Interviewer: The target is a bacterial VWFA domain-containing protein, with this sequence: MSNIPFDPSKFTAPKAKPLPVVLLLDVSGSMSGEKIRNVNDAVRDMLDTFSDTENGETEIHVAIITFGSQVALHQPLASASDIHWQDLSAGGMTPLGTALQMAKAMIEDKDVVPSRAYRPTVVLVSDGGPNDAWEKPLNAFISDGRSAKCDRLAMAIGADADEAVLGKFIEGTSNRLFYAENAKQLRDFFKFVTMSVTIRTKSQTPNNVPEASAIDIQPVTIEARQDKQNSVTQSSSTEDGGYW

The starting nanobody, numbered sequentially, is: QVQLVETGGGLVQAGGSLRLSCAASGRTSLITVRAWFRQAPGTEREFVALIFGKIFTLYADSVKGRFVISRDNDKNMAYLQMNSLKSEDTAIYYCGANGPNQRFQIDFDDNIEYWGQGTQVTVSS

The two are predicted to dock like this:
């Protein structure tokens, strides 16, 4: 029988506040091969960093929703230190609308994301365009309720990504649409997300999202893509990994 | 740790309605997903409907517009209201449930954590 003494001074200690991070990851068939492997590596590294960063005042909670053959709750919302990573597999179509509905249902549920939580960060990564009824779910996500108040980040992978849809996802935020055509650029985006979130966990005001210029890693934006392509071509250098 | 019991099955004429109930007992406060599947003789179990959290619902195309899933967390119940029933709806109906830590793919029974024993629905022509 346990004899743990009651300590009334610990009775009223405040609990750590969650900072939710929700990843919406395209795992459609076009993501097969190098793209999905690089996403797996980058997310694993991000989760490791989040786990090492946690303190007694703020906990980073991560959920992962994937959209491909089916929409899946790949990782239910949980503290980063409790997550046991399982690799993503690519296949099927791109049901973004359904994925957004699941993410909104999670974010709007006060039993899952409590009112005491800090503003969530939601990250959308895709290499194509949606194949389902997406317009109403996207409009609802960015315009109504708690999801509209989230920080929203997006990255287009390769030239076939639907930049108009991804751009709409970040509408109303100060963020630019990011881009990756190789493994390094993809890793840089996830490092950027990682640093943005970890800065918030150490801030006196975690609801305030840091300006992009305050982050040491600067991923390629859609607007800067042509300038970086021309510079790399003229210098005759190549990045490690393949080009998409 | 969660037990599910379906009720409300029976014989009904085509065009009729029936309401299935699924009572949950045990550690029910952890349930985040409630679902209905069905199986006709000689077929694989197929998805019918699910509710995730409070507001996300999904239906199989074959029942969309005719069936409505709902839940009552205070009573630990899930319901399937079945309207405009067809002979093709004849099957054993199973309820399923998942807790908050269970991964799942929408439409798949592979990730359902808890199953009921099933209730027969027979639609006569």
């Amino acid at each position: 029988m346990s004899n743990i003494p009651f300590d009334p001074s610990k009775f009223t200690a405040p609990k750590a506040k969650p900072l939710p991070v929700v990843l919406l990851l395209d795992v459609s068939g076009s993501m097969s091969g190098e793209k999905i492997r690089n996403v797996n590596d980058a997310v694993r590294d991000m989760l490791d960093t989040f786990s090492d960063t946690e303190n007694g005042e703020t906990e980073i909670h991560v959920a992962i929703i994937t959209f491909g053959s089916q929409v899946a709750l790949h990782q239910p919302l949980a503290s980063a230190s409790d997550i046991h990573w399982q690799d993503l597999s690519a296949g099927g179509m791109t049901p973004l609308g359904t994925a957004l509905q699941m993410a909104k249902a999670m974010i709007e549920d006060k039993d899952v994301v409590p009112s005491r939580a800090y503003r969530p960060t939601v990250v959308l990564v895709s290499d194509g365009g949606p194949n389902d009824a997406w317009e109403k779910p996207l409009n609802a996500f960015i315009s109504d309720g708690r999801s509209a108040k989230c920080d929203r980040l997006a990255m287009a992978i390769g030239a076939d990504a639907d930049e108009a849809v991804l751009g709409k996802f970040i509408e109303g935020t100060s963020n630019r649409l990011f881009y990756a055509e190789n493994a390094k650029q993809l890793r840089d985006f996830f490092k950027f997300v990682t640093m943005s979130v970890t800065i918030r966990t150490k801030s006196q005001t975690p609801n305030n999202v840091p300006e992009a210029s305050a982050i040491d890693i600067q991923p390629v934006t859609i607007e800067a893509r042509q300038d970086k392509q021309n510079s790399v071509t003229q210098s005759s250098s190549t990045e490690d990994g393949g080009y998409w | 740790q969660v037990q599910l019991v379906e009720t409300g099955g029976g014989l009904v004429q085509a065009g009729g309605s029936l309401r299935l109930s699924c009572a949950a007992s045990g550690r029910t406060s952890l349930i985040t997903v409630r679902a209905w599947f069905r199986q006709a003789p000689g077929t694989e179990r197929e998805f019918v409907a699910l509710i995730f959290g409070k507001i996300f619902t999904l239906y199989a195309d074959s029942v969309k517009g005719r069936f409505v899933i709902s839940r009552d967390n205070d009573k630990n119940m899930a319901y399937l209201q079945m309207n405009s029933l067809k002979s093709e709806d004849t099957a054993i109906y199973y309820c399923g449930a998942n807790g908050p830590n269970q991964r799942f793919q929408i439409d798949f029974d592979d990730n359902i954590e808890y199953w009921g024993q099933g209730t027969q629905v027979t639609v006569s022509s």

Designer: All structures and binding effects here are a model's predictions, not measurements.

Interviewer: What does Phe104Leu, in the binder's CDR3, do?

Designer: Predicted affinity falls sharply. Phe104 forms a backbone hydrogen bond with target Leu73 and rests against Leu73 and Met102. With leucine, the nanobody cannot be placed reliably, which suggests this design depends on the ring's packing. The start remains the running best.

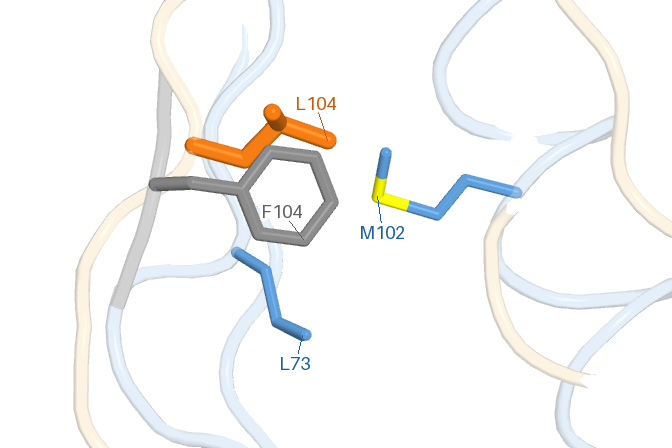
Phe104Leu beside target Leu73 and Met102, with the old side chain gray, the new one orange and target residues blue. The close-ups each come from a single predicted structure, whose polar contacts are dashed; the discussion ignores those that don't recur across predictions.

Interviewer: And Thr32Phe, in CDR1?

Designer: It is predicted to improve binding. Threonine has no consistent contact, whereas phenylalanine reaches Val112 in a target loop, probably covering hydrophobic surface the smaller residue leaves exposed. This candidate becomes the running best.

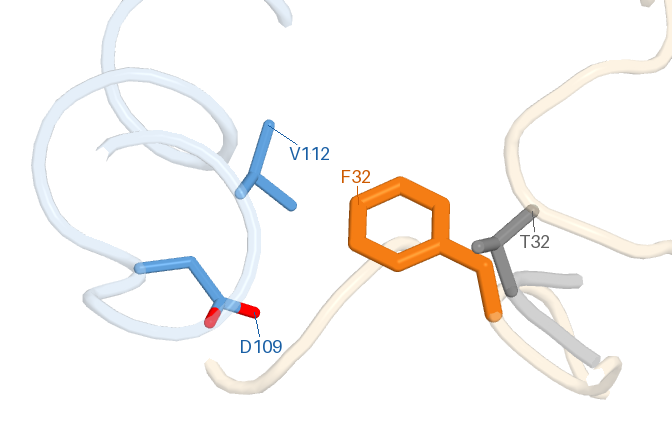
Thr32Phe with target Asp109 and Val112.

Interviewer: How does Phe108Leu, in CDR3, fare?

Designer: Computed binding is essentially unchanged. Both side chains lie against the target's Gln70, so that contact doesn't seem to need a ring. Phe108 stays.

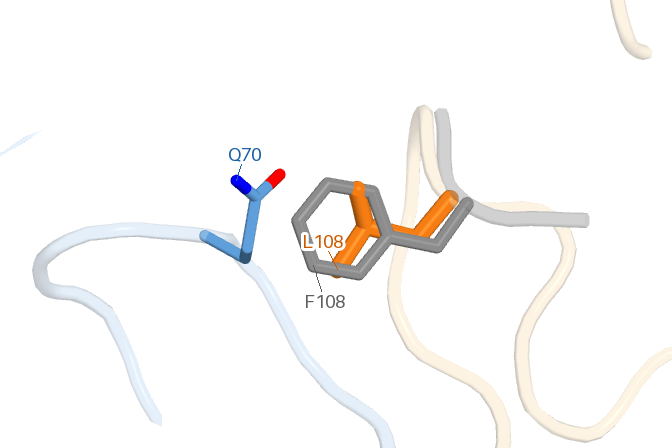
Phe108Leu with target Gln70.

Interviewer: What about reversing a charge in CDR2 with Lys54Glu?

Designer: That is expected to hurt. Lysine forms salt bridges with target Asp109 and Asp111, while glutamate holds no lasting contact. This acidic loop probably repels another negative charge, and the lysine is kept.

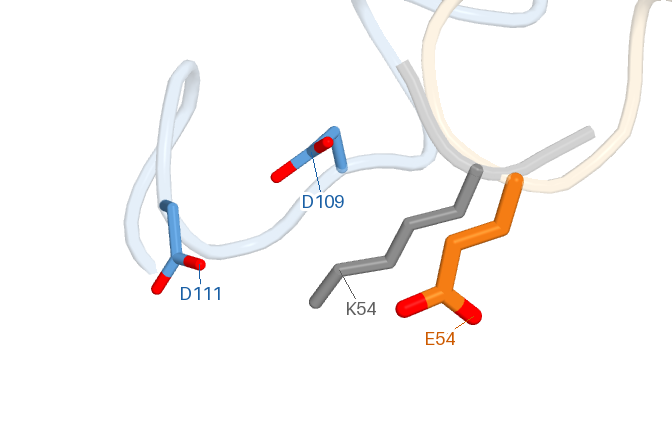
Lys54Glu with target Asp109 and Asp111.

Interviewer: What happens with Ile106Leu, in CDR3?

Designer: Predicted affinity rises, and the edit is carried forward. Either residue makes a backbone hydrogen bond with Val71 on a target strand and nestles against Val71 and Met102. Leucine's different branching may fit better, but the contacts don't explain the gain.

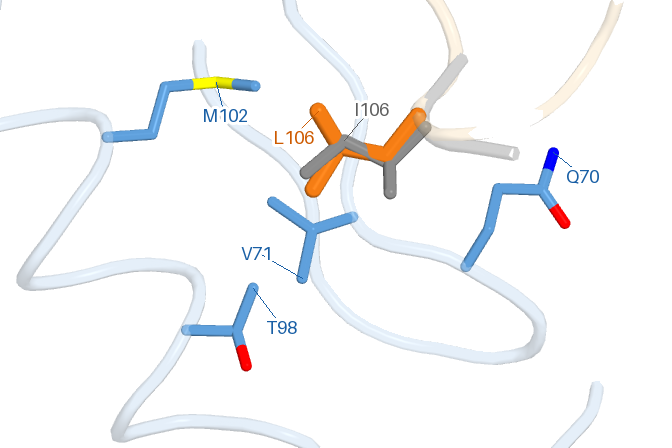
Ile106Leu with target Gln70, Val71, Thr98 and Met102.

Interviewer: And Phe104Leu, this time alongside the binder's Phe32 and Leu106?

Designer: It comes out ahead in the prediction and joins the running best. Here Phe104 has already lost its packing against target Leu73 and Met102. Leucine preserves the backbone hydrogen bond to Leu73, and binder Arg103 gains contact with target Pro76.

The ring seems to have become dispensable, though neither earlier edit can be singled out as the cause. The same edit can have opposite effects in different backgrounds.

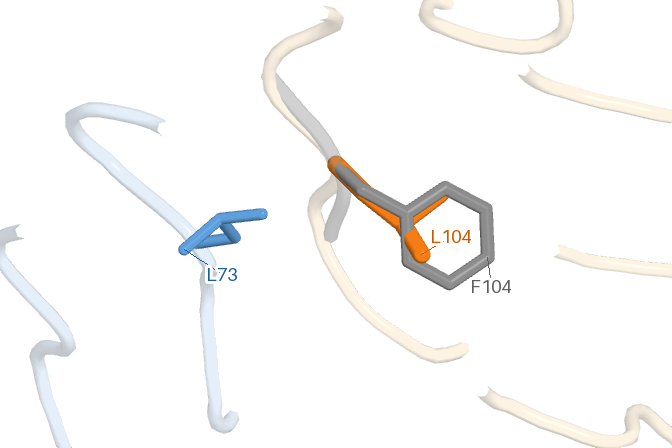
Phe104Leu with target Leu73.

Interviewer: Back in CDR1, what does Phe32Leu do?

Designer: Computed binding goes down steeply, so Phe32 stays. The ring sits against target Asp109 and Val112, whereas leucine only grazes those residues and Leu73. Binder Arg103 also loses its contact with target Pro76. Hydrophobicity alone seems insufficient here without the ring's reach and breadth.

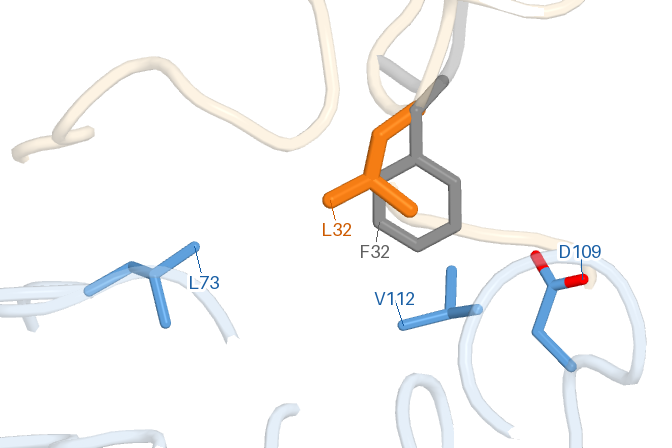
Phe32Leu with target Leu73, Asp109 and Val112.

Interviewer: How about Leu58Tyr, in CDR2?

Designer: It is expected to help, and this candidate becomes the running best. Leucine has no stable partner, but tyrosine meets Thr98 on a target helix. The longer side chain probably extends the interface by spanning a gap.

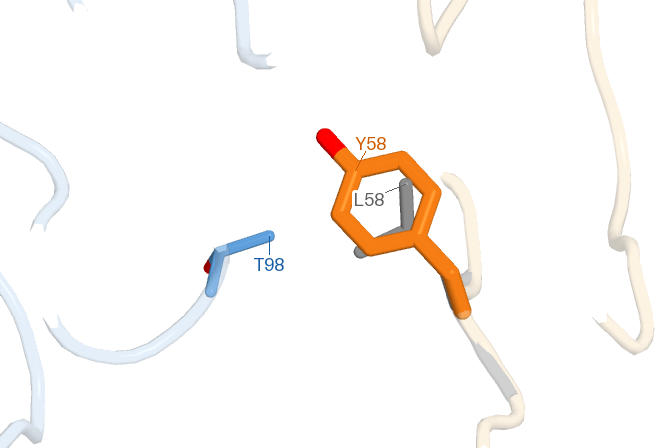
Leu58Tyr with target Thr98.

Interviewer: What comes of Gly53Lys, in the same loop?

Designer: It is predicted to impair binding severely. Glycine just brushes target Asp109, while lysine presses against Asp109 and Val112 and forms a salt bridge with Asp111. But its binder neighbours pay: Phe32 loses its packing with target Asp109, Lys54 its salt bridge to that residue, and Ile55 its contact with target Lys104. A side chain here may crowd them out of position. Glycine remains.

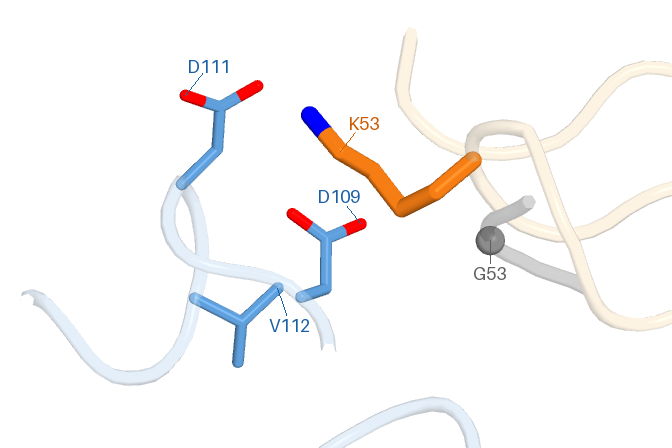
Gly53Lys with target Asp109, Asp111 and Val112.

Interviewer: And adding a hydroxyl in CDR2, with Phe56Tyr?

Designer: That candidate comes out far behind in the prediction and is dropped. Phenylalanine lies along the target helix at Thr98, Gln101 and Met102; tyrosine keeps Gln101 but trades the others for Ala105.

Binder Phe32, Phe52 and Pro100 pick up target Ala105, Gln101 and Val112, respectively. However, Phe52 leaves target Leu73 and Met106, and binder Lys54 loses its bridge to target Asp109. The hydroxyl may be hard to accommodate, shifting the whole loop.

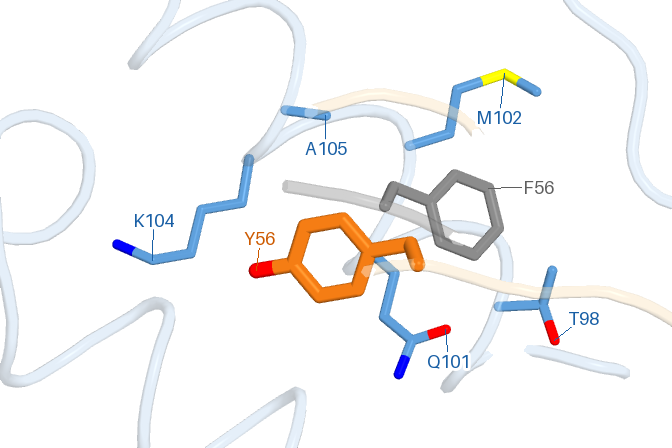
Phe56Tyr with target Thr98, Gln101, Met102, Lys104 and Ala105.

Interviewer: What about a smaller residue there, with Phe56Val?

Designer: Predicted affinity falls a long way. Valine also touches target Gln101 and Ala105 while giving up Thr98 and Met102. Binder Ile55 comes off target Lys104 and Ala105, and binder Lys54 again loses its bridge to target Asp109. Together, these candidates suggest the site favors phenylalanine's particular size and nonpolar ring, so it stays.

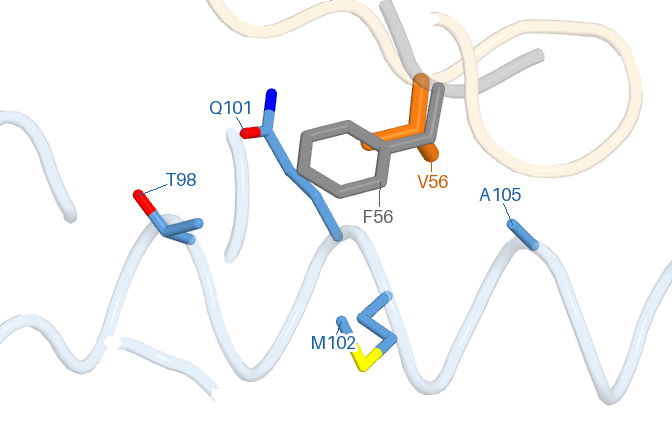
Phe56Val with target Thr98, Gln101, Met102 and Ala105.

Interviewer: What does Asp107Asn do in CDR3?

Designer: Predicted affinity holds about level. Both residues merely skim target Gln70, so the charge seems unimportant. Binder Lys54 loses its bridge to target Asp111, at no evident cost. The edit isn't retained.

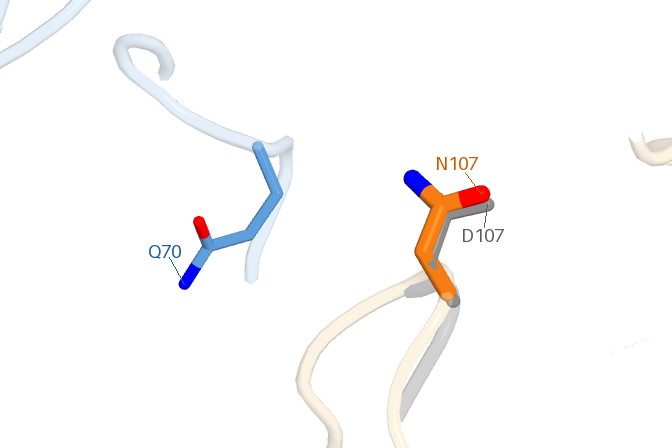
Asp107Asn with target Gln70.

Interviewer: How does Gly53Tyr fare in CDR2?

Designer: It is expected to hurt badly and is set aside. Where glycine scarcely reaches target Asp109, tyrosine contacts Met106, Asp109 and Val112, and binder Lys54 gains packing against that aspartate. Yet binder Phe32, Ile55 and Arg103 lose their packing with target Asp109, Lys104 and Gln86, respectively. As with lysine, added bulk appears to disturb more than it contributes.

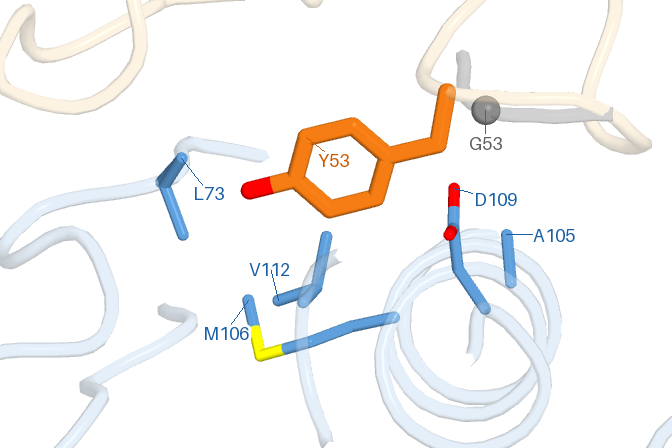
Gly53Tyr with target Leu73, Ala105, Met106, Asp109 and Val112.

Interviewer: And Arg103Lys, in CDR3?

Designer: Computed binding stays about the same. Arginine lies against target His74, Pro76 and Gln86, and hydrogen-bonds to Gln86 and the His74 backbone. Lysine keeps only the His74 packing and the Gln86 hydrogen bond, which apparently suffice. The running best retains arginine.

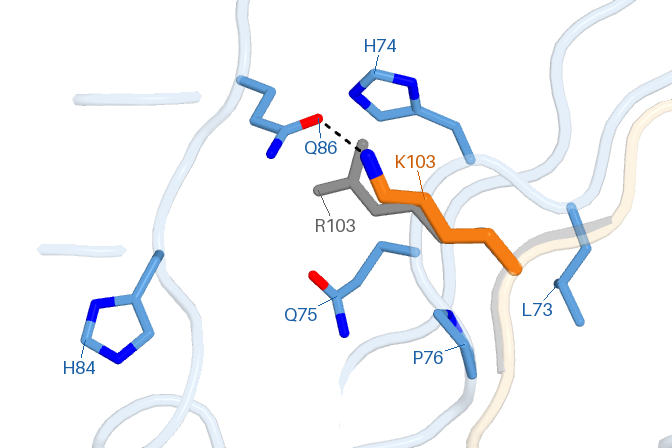
Arg103Lys with target residues including His74, Pro76 and Gln86.

Interviewer: Which design is best overall?

Designer: The one carrying Thr32Phe, Leu58Tyr, Phe104Leu and Ile106Leu, whose predicted binding is far better than the start's: QVQLVETGGGLVQAGGSLRLSCAASGRTSLIFVRAWFRQAPGTEREFVALIFGKIFTYYADSVKGRFVISRDNDKNMAYLQMNSLKSEDTAIYYCGANGPNQRLQLDFDDNIEYWGQGTQVTVSS

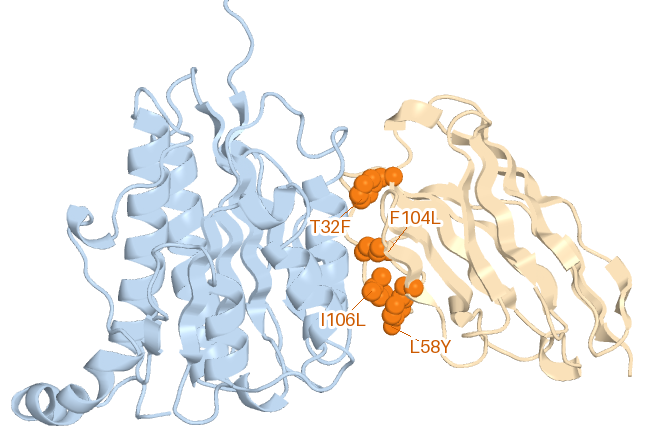
The whole final complex, with the target pale blue, the binder pale orange and side chains that differ from the start as orange spheres.

Interviewer: So what does this target want from a binder?

Designer: Along the target's strand, the predictions favor backbone pairing with Val71 and Leu73, through leucines at binder positions 106 and 104. Leucine at 104 is favored only in the later background, with Phe32 and Leu106 present. Nearby, binder position 103 accepts arginine or lysine, 107 aspartate or asparagine, and 108 phenylalanine or leucine.

Against the target's helix, they favor phenylalanine at binder position 56 and tyrosine at 58. The binder's hydrophobic Phe52 and Ile55 also cover that helix, though no candidate varies them. At the target loop holding Asp109, Asp111 and Val112, they favor a positive charge at binder position 54 and an aromatic ring at 32.

They argue against an acid at binder position 54, a smaller side chain at 32, and tyrosine or valine at 56. They also favor leaving glycine at 53, where bulky residues gain contacts at their neighbours' expense.